# A nanobody interface on UPF0102 protein SAMN00808754_1232

The target was the UPF0102 family protein SAMN00808754_1232, or possibly one domain of it. The site comprised a helix near its N terminus and a neighbouring strand near its C terminus. None of these binders was made or assayed, so all structures and binding effects are computed predictions.

Target sequence: MNCGRRQKGWQGEEVAATFLKEQGYHLRERNFRCPLGEIDIVAEEGGEIVFIEVRTRSSSAFGLPQESIDFRKQNRLRRLASFYLKQRKLHGQPCRFDVVAVLLNGQGRVARIELIRGAF

Starting nanobody: QVQLQESGGGLVQPGGSLRLSCAASGRTESALGFSWFRQAPGKEREFVATARRSGQSTFYADSVQGRFTVSRDNAKNTVYLQMNSLKPEDTAVYYCAIFVKRNQFRGEVYWGQGTQVTVSS

Predicted starting complex, target first:
């Protein structure tokens, strides 16, 4: 699971990271891992700690601004965020969850990027 | 809406140098930056370097750090990749990409057709 999605998503994560920096995000960490799982990107923006999930899509429905994260994944990300904040001594800091959707074209190249702030 | 043209690829011996160019035309007013990616036969496309529009911000993949330098000529809408101390592992098709902001939530990426770099004796 992680190897296959990681290889296919590496281009997407690089593109997402670049886009976020251009949007004024200050990236703290990439691919934070702990026993609870992994957070794709952790950043600072607008006075908040932002936990970011990068989703790769190959659909041609790039007119839709967001794709929901299922409830189990949301809960896992909330637990991961709590762990991160504690470990980095950032408890009490305002935080939020963003999603970056990366749309691949028919050739498997990134064509569009959509940022969903406060996705959950 | 944005067209990219790479040039400067070729055959070079190990230890040699090449300079790639990527010229952009079309609607580039909202460009965020230029990036170089590469793809060797049988491998995934991988990040090489980024030259951000804002100032002198540049980023490099670990595999090219210290050997490659990315730079921009904003007047010509062109980005360059100076490739020094080339190794056979650098053999790949090199692609230019431009990131364009559509609004605070959406961006697009345009790719060039690629230019072949071959490093061999």
């Amino acid at each position: 699971m992680n190897c296959g999605r990681r290889q296919k998503g590496w281009q997407g994560e690089e593109v997402a990271a670049t886009f976020l920096k251009e949007q004024g995000y200050h990236l703290r960490e990439r691919n934070f891992r702990c026993p609870l799982g992994e957070i794709d990107i952790v950043a600072e923006e607008g006075g908040e700690i932002v936990f970011i999930e990068v989703r790769t899509r190959s659909s041609s429905a790039f007119g839709l601004p967001q794709e929901s994260i299922d409830f189990r994944k949301q809960n896992r990300l909330r637990r991961l965020a709590s762990f991160y904040l504690k470990q980095r001594k950032l408890h009490g800091q305002p935080c939020r969850f963003d999603v970056v959707a990366v749309l691949l074209n028919g050739q498997g190249r990134v064509a569009r990027i959509e940022l969903i702030r406060g996705a959950f | 809406q944005v067209q990219l043209q790479e040039s400067g690829g070729g055959l070079v011996q190990p230890g040699g140098s090449l300079r790639l160019s990527c010229a952009a035309s079309g609607r580039t007013e909202s460009a965020l930056g230029f990036s170089w990616f590469r793809q060797a036969p049988g491998k995934e496309r991988e990040f090489v370097a980024t030259a951000r529009r804002s100032g002198q911000s540049t980023f490099y993949a670990d595999s090219v750090q210290g050997r490659f330098t990315v730079s921009r000529d904003n007047a010509k809408n062109t980005v360059y990749l100076q490739m020094n101390s080339l190794k056979p592992e650098d053999t790949a098709v090199y692609y230019c990409a431009i990131f364009v902001k559509r609004n605070q939530f959406r961006g697009e990426v345009y790719w060039g057709q690629g230019t072949q770099v071959t490093v061999s004796s």

Numbering runs sequentially along each chain and follows no antibody scheme. All replacements were in the nanobody, and each mutant was built on and compared with the current lead, initially the starting design.

## CDR3 and CDR2 along the strand and helix

Gly107Asp, in CDR3, was predicted to be severely damaging. Gly107 had formed a backbone hydrogen bond with target Ile113, whereas the mutant had no reliable bound arrangement. Aspartate probably brought a charge into the nonpolar surroundings of target Phe19 and Ile113, where shedding its water would be costly.

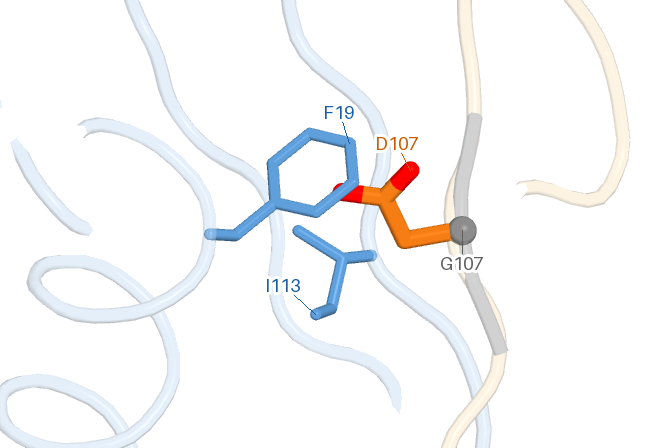
Gly107Asp overlaid on the earlier design's pose near target Phe19 and Ile113, with the old side chain gray, the new one orange and target residues blue. The close-ups each come from a single predicted structure, whose polar contacts are dashed; the discussion ignores those that don't recur across predictions.

Arg52Asp+Gln104Ile was predicted to weaken binding greatly. Arg52 in CDR2 had rested against target Lys21 and Glu22, and Gln104 in CDR3 had a backbone-mediated hydrogen bond to target Gln23. The mutant could not be placed with confidence. An acid beside Glu22 may have been repelled, but the two replacements were not separated.

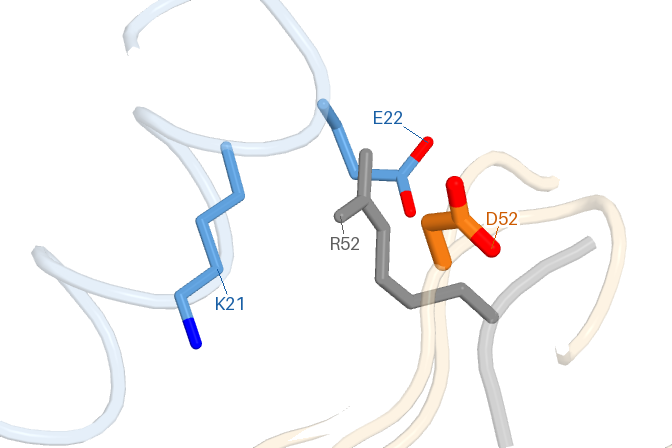
Arg52Asp with target Lys21 and Glu22.

For Ser54Leu+Gly107Asp, the predicted effect was strongly negative. Ser54 in CDR2 had only grazed target Glu22, while Gly107 had paired with the target strand. Again no dependable complex emerged. Asp107 had done this alone, so the result said little about leucine.

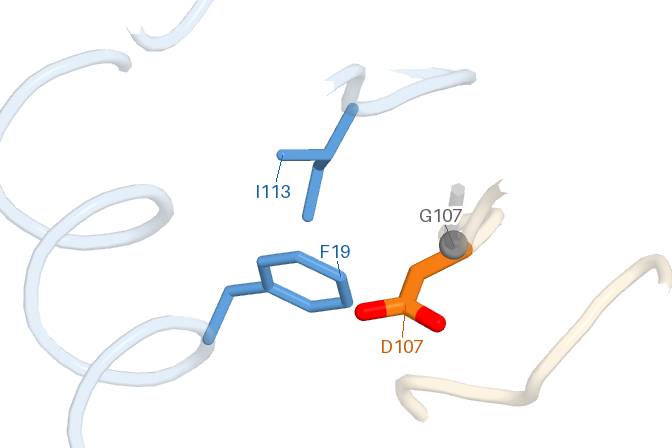
Gly107Asp overlaid on the earlier design's pose, with target Phe19 and Ile113.

The CDR3 mutant Lys101Glu was predicted to bind far more weakly. Lys101 had hydrogen-bonded to target Gln23, and with glutamate the binding mode became uncertain. Reversing the charge removed a hydrogen-bond donor and may have put an acid too near target Glu22.

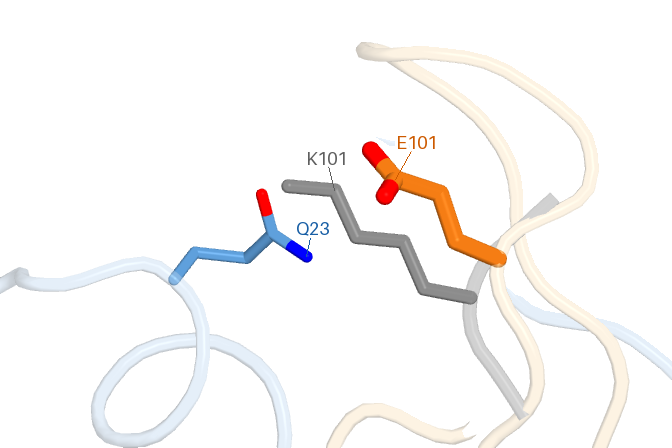
Lys101Glu with target Gln23.

Arg106Ile+Gly107Ala was predicted to be advantageous and became the current lead. Arg106 had made only glancing contacts, whereas isoleucine, a good strand former, lay against target Arg112 and Glu114. Ala107 kept the backbone bond to target Ile113 and added contact with Phe19, suggesting that a small nonpolar group suited this spot. Framework Glu44 and Arg45 also reached target Trp10 and Gln11, respectively. Either CDR3 replacement could have supplied the gain.

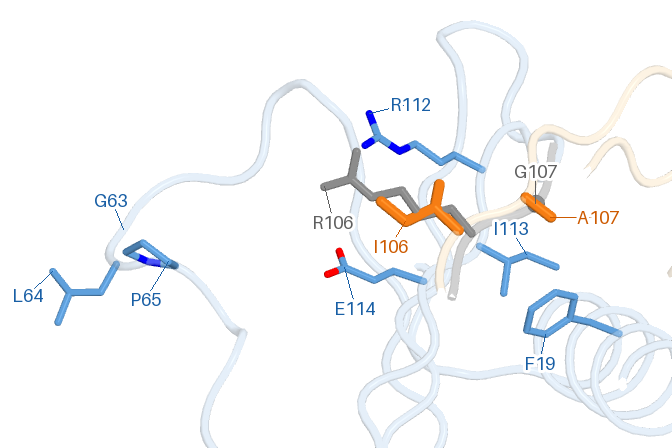
Arg106Ile+Gly107Ala with target residues including Phe19, Arg112, Ile113 and Glu114.

Arg52Lys+Arg102Val was predicted to strengthen binding, and both replacements were carried forward. Lys52 lay against target Glu22 as arginine had, preserving the positive charge. In CDR3, Arg102 had sat close to target Arg112, while valine made no lasting target contact. Relief of that repulsion was a plausible explanation, though it was not tested alone. Framework Phe47 also gained a backbone-mediated hydrogen bond to target Glu14.

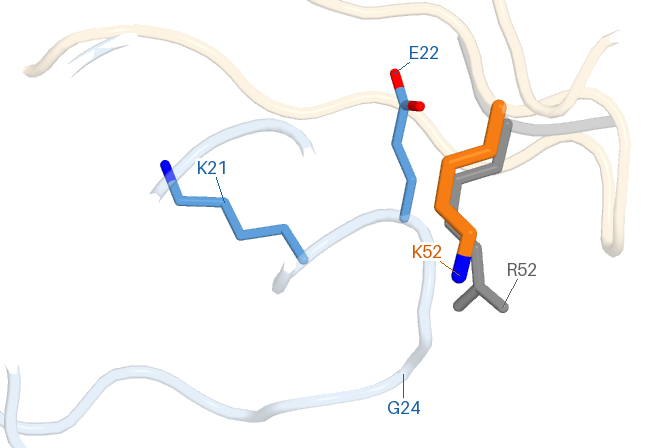
Arg52Lys with target Lys21, Glu22 and Gly24.

## The helix face

Phe99Tyr, at the base of CDR3, was predicted to be harmful. Phenylalanine had contacted target Val15, Thr18, Phe19, Glu22 and Ile113, and tyrosine retained only Val15 and Thr18. The hydrogen bond from nanobody Ser35 to target Glu22 also disappeared. The added hydroxyl probably fitted poorly in this largely nonpolar patch between helix and strand.

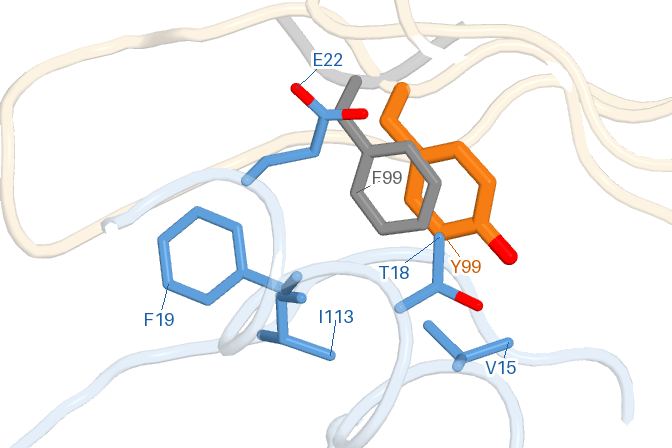
Phe99Tyr with target Val15, Thr18, Phe19, Glu22 and Ile113.

Leu32Tyr+Phe59Val was predicted to weaken binding. In CDR1, Leu32 had touched target Phe19 and Glu22, but tyrosine kept only Glu22. In CDR2, Phe59 had lain against target Lys21, which the shorter valine scarcely reached. Hydrogen bonds from nanobody Ser35 and Gln104 were lost too. Reduced coverage of the helix may explain the decline, with either replacement contributing.

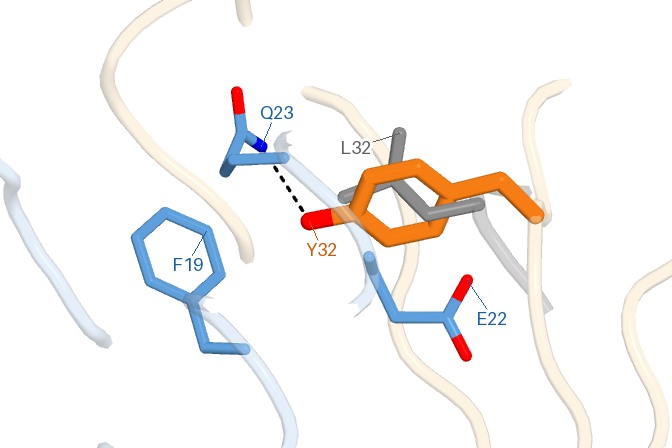
Leu32Tyr with target Phe19, Glu22 and Gln23.

The predicted effect of Gly33Gln+Phe99Trp+Ile106Arg was strongly negative. Gly33 in CDR1 had skimmed target Glu22, Phe99 had occupied the nonpolar patch, and Ile106 had contacted target Phe62, Arg112 and Glu114. The mutant yielded no trustworthy pose. Tryptophan may have been too bulky, but enlarging residue 33 or restoring Arg106 could also have mattered.

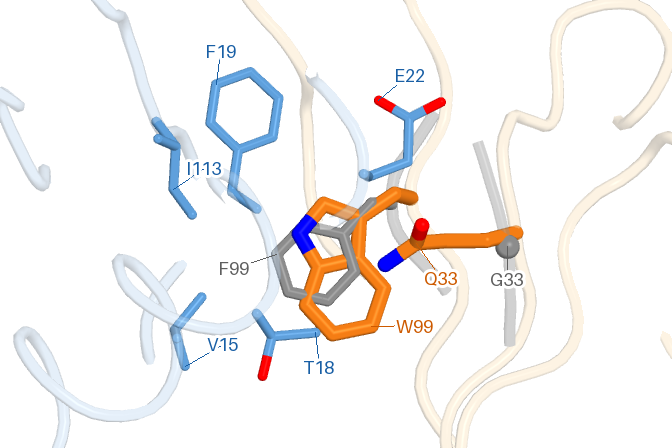
Phe99Trp and Gly33Gln with target Val15, Thr18, Phe19, Glu22 and Ile113.

Ser35Arg+Phe59Asp was predicted to bind much more weakly. In CDR1, Arg35 exchanged serine's hydrogen bond to target Glu22 for a salt bridge and also touched Thr18. Asp59, however, lost phenylalanine's contact with target Lys21, despite its complementary charge. Framework Phe37 came away from target Glu14 and Thr18, and Phe47 lost its hydrogen bond. The new salt bridge apparently could not offset the looser fit along the helix.

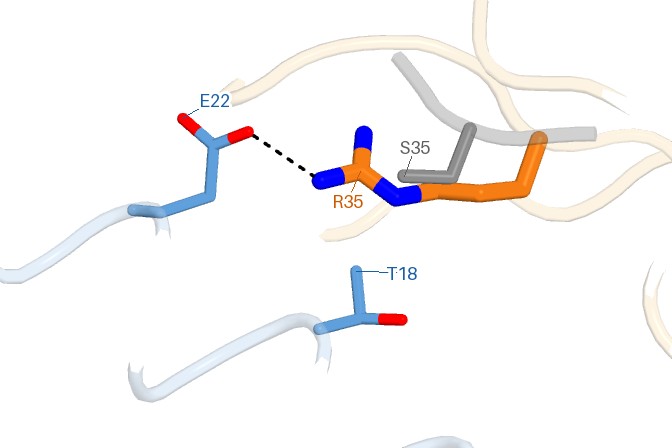
Ser35Arg with target Thr18 and Glu22.

## The strand edge and CDR1

Glu108Asp, in CDR3, was predicted to be helpful and became the current lead. Glutamate had only brushed target Ala111 and Arg112, whereas aspartate formed a salt bridge with Arg112. The charge was unchanged, so the shorter side chain probably positioned it better. Framework Glu44 also gained a hydrogen bond to the backbone of target Gln11.

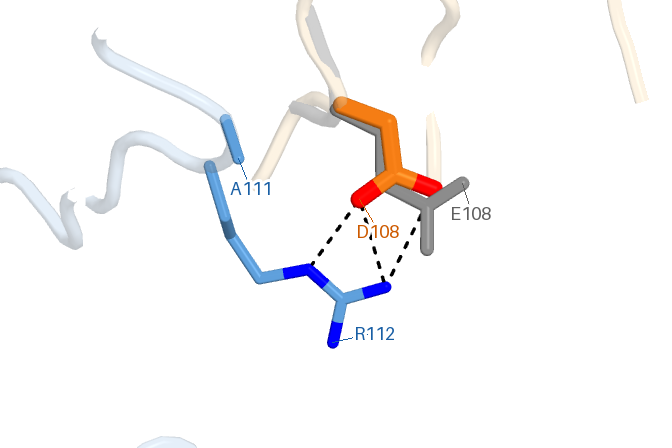
Glu108Asp with target Ala111 and Arg112.

Phe105His+Ala107Val was predicted to be tolerated, with no clear gain, and was not kept. These CDR3 residues retained their backbone bonds to target Leu115 and Ile113, respectively. His105 lost phenylalanine's contact with target Arg117, while Val107 still touched Phe19. Room for valine suggested that the earlier trouble with aspartate came more from charge than from size.

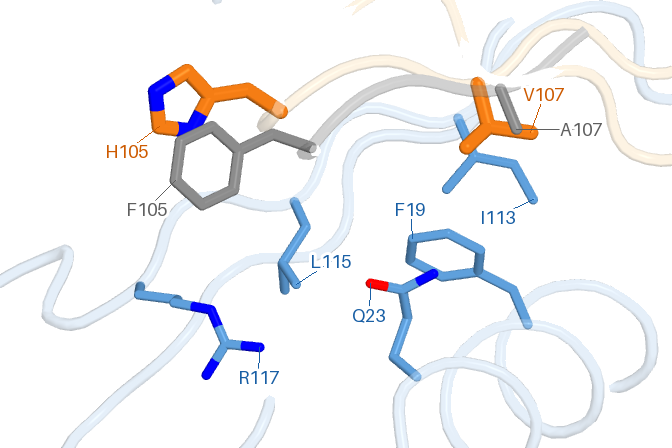
Ala107Val and Phe105His with target Phe19, Gln23, Ile113, Leu115 and Arg117.

Leu32Arg+Phe105Tyr was predicted to leave binding about the same, so the current lead stood. Arg32 kept leucine's contact with target Phe19 but lost that with Glu22. Tyr105 preserved the backbone bond to target Leu115 and the contact with Arg117, and additionally packed against Leu115. Small gains and losses may have cancelled.

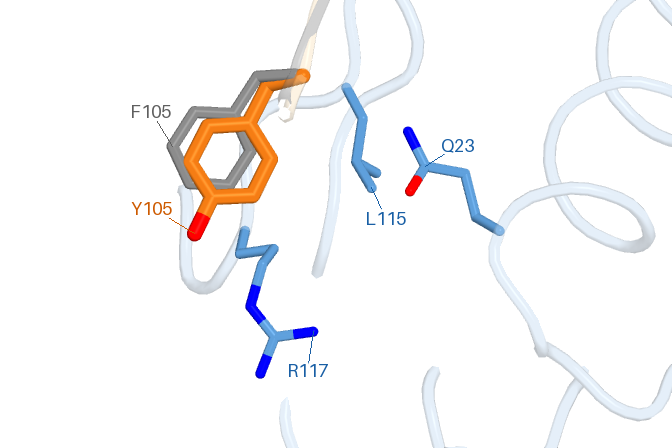
Phe105Tyr with target Gln23, Leu115 and Arg117.

Leu32Arg+Gly33Ser+Phe105Tyr was predicted to bind more tightly, and all three replacements were carried forward. Tyr105 behaved as before, but Arg32 now formed a salt bridge with target Glu22 while still touching Phe19. Nanobody Ser35 lost its hydrogen bond to Glu22. Only Gly33Ser distinguished this mutant from the previous one, yet serine, like glycine, hardly met Glu22. It may have acted indirectly, restricting CDR1 so that Arg32 faced the acid.

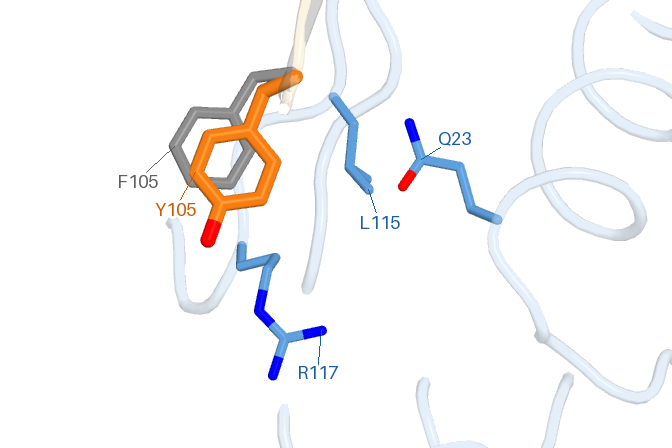
Phe105Tyr with target Gln23, Leu115 and Arg117.

## Loops beside the helix

Ser33Arg+Phe59Met+Phe99Asn was predicted to be severely damaging. Arg33 reached target Thr18 and formed a salt bridge with Glu22, but nanobody Arg32 lost its own bridge and the binder shifted. Met59 made only slight contact with target Lys21. Asn99 merely grazed target Val15 and Thr18, giving up Phe19 and Ile113. Replacing the central aromatic ring with a small polar group was a likely cause, though not an isolated one.

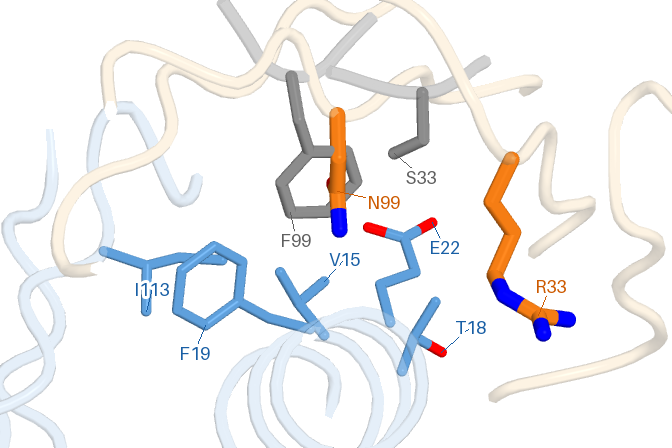
Phe99Asn and Ser33Arg with target Val15, Thr18, Phe19, Glu22 and Ile113.

Ser54Leu+Gln56Asp was predicted to be harmless but brought no benefit, and was not kept. Neither CDR2 position held a steady contact with the target before or after, which probably explained the indifference, although framework Phe47 lost its packing on target Glu14.

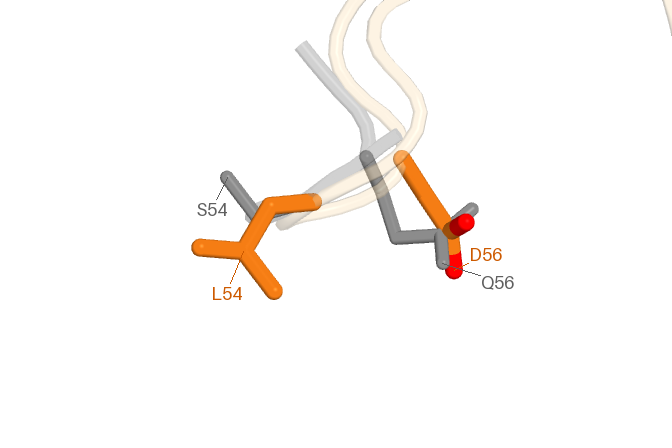
Ser54Leu+Gln56Asp, with no target residue near enough to be drawn.

## The assembled interface

The best design carried Leu32Arg+Gly33Ser+Arg52Lys+Arg102Val+Phe105Tyr+Arg106Ile+Gly107Ala+Glu108Asp. It was predicted to bind far more tightly than the starting nanobody, with a confidently modelled interface.

Final nanobody: QVQLQESGGGLVQPGGSLRLSCAASGRTESARSFSWFRQAPGKEREFVATAKRSGQSTFYADSVQGRFTVSRDNAKNTVYLQMNSLKPEDTAVYYCAIFVKVNQYIADVYWGQGTQVTVSS

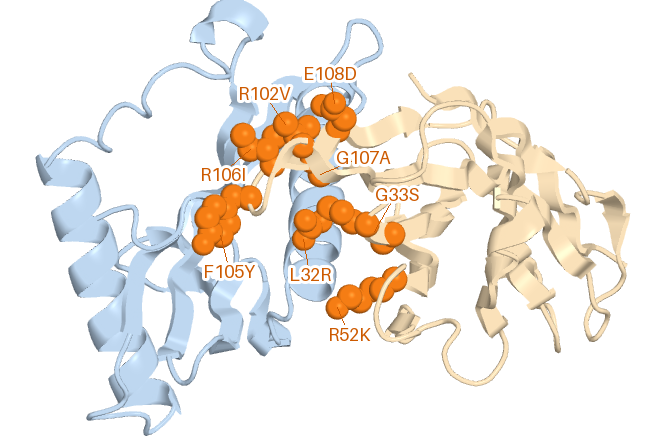
The whole final complex, with the target pale blue, the binder pale orange and side chains that differ from the start as orange spheres.

The predictions favored a CDR3 that paired with the target strand, with backbone bonds from nanobody residues 105, 107 and 109 to target Leu115, Ile113 and Ala111. Along it, they favored an aromatic ring at 105, a small nonpolar residue at 107, and Asp108 opposite target Arg112. Ile106 and an uncharged residue 102 also appeared suitable, though each arrived with another replacement.

Against the helix, the predictions favored Phe99 in the patch formed by target Val15, Thr18, Phe19 and Ile113, flanked by framework Phe37, Phe47 and Trp111, with Phe59 on target Lys21. Around target Glu22 and Gln23, they favored positive side chains at nanobody positions 32, 52 and 101, with Arg32 accompanied by Ser33.

The modelled results argued against acids at 101 and 107, and less directly at 52. Every mutant that replaced Phe99 or Phe59 fared worse, although only Phe99Tyr was tried alone. They also discouraged pursuing a salt bridge to target Glu22 from position 33 or 35 at the expense of packing along the helix.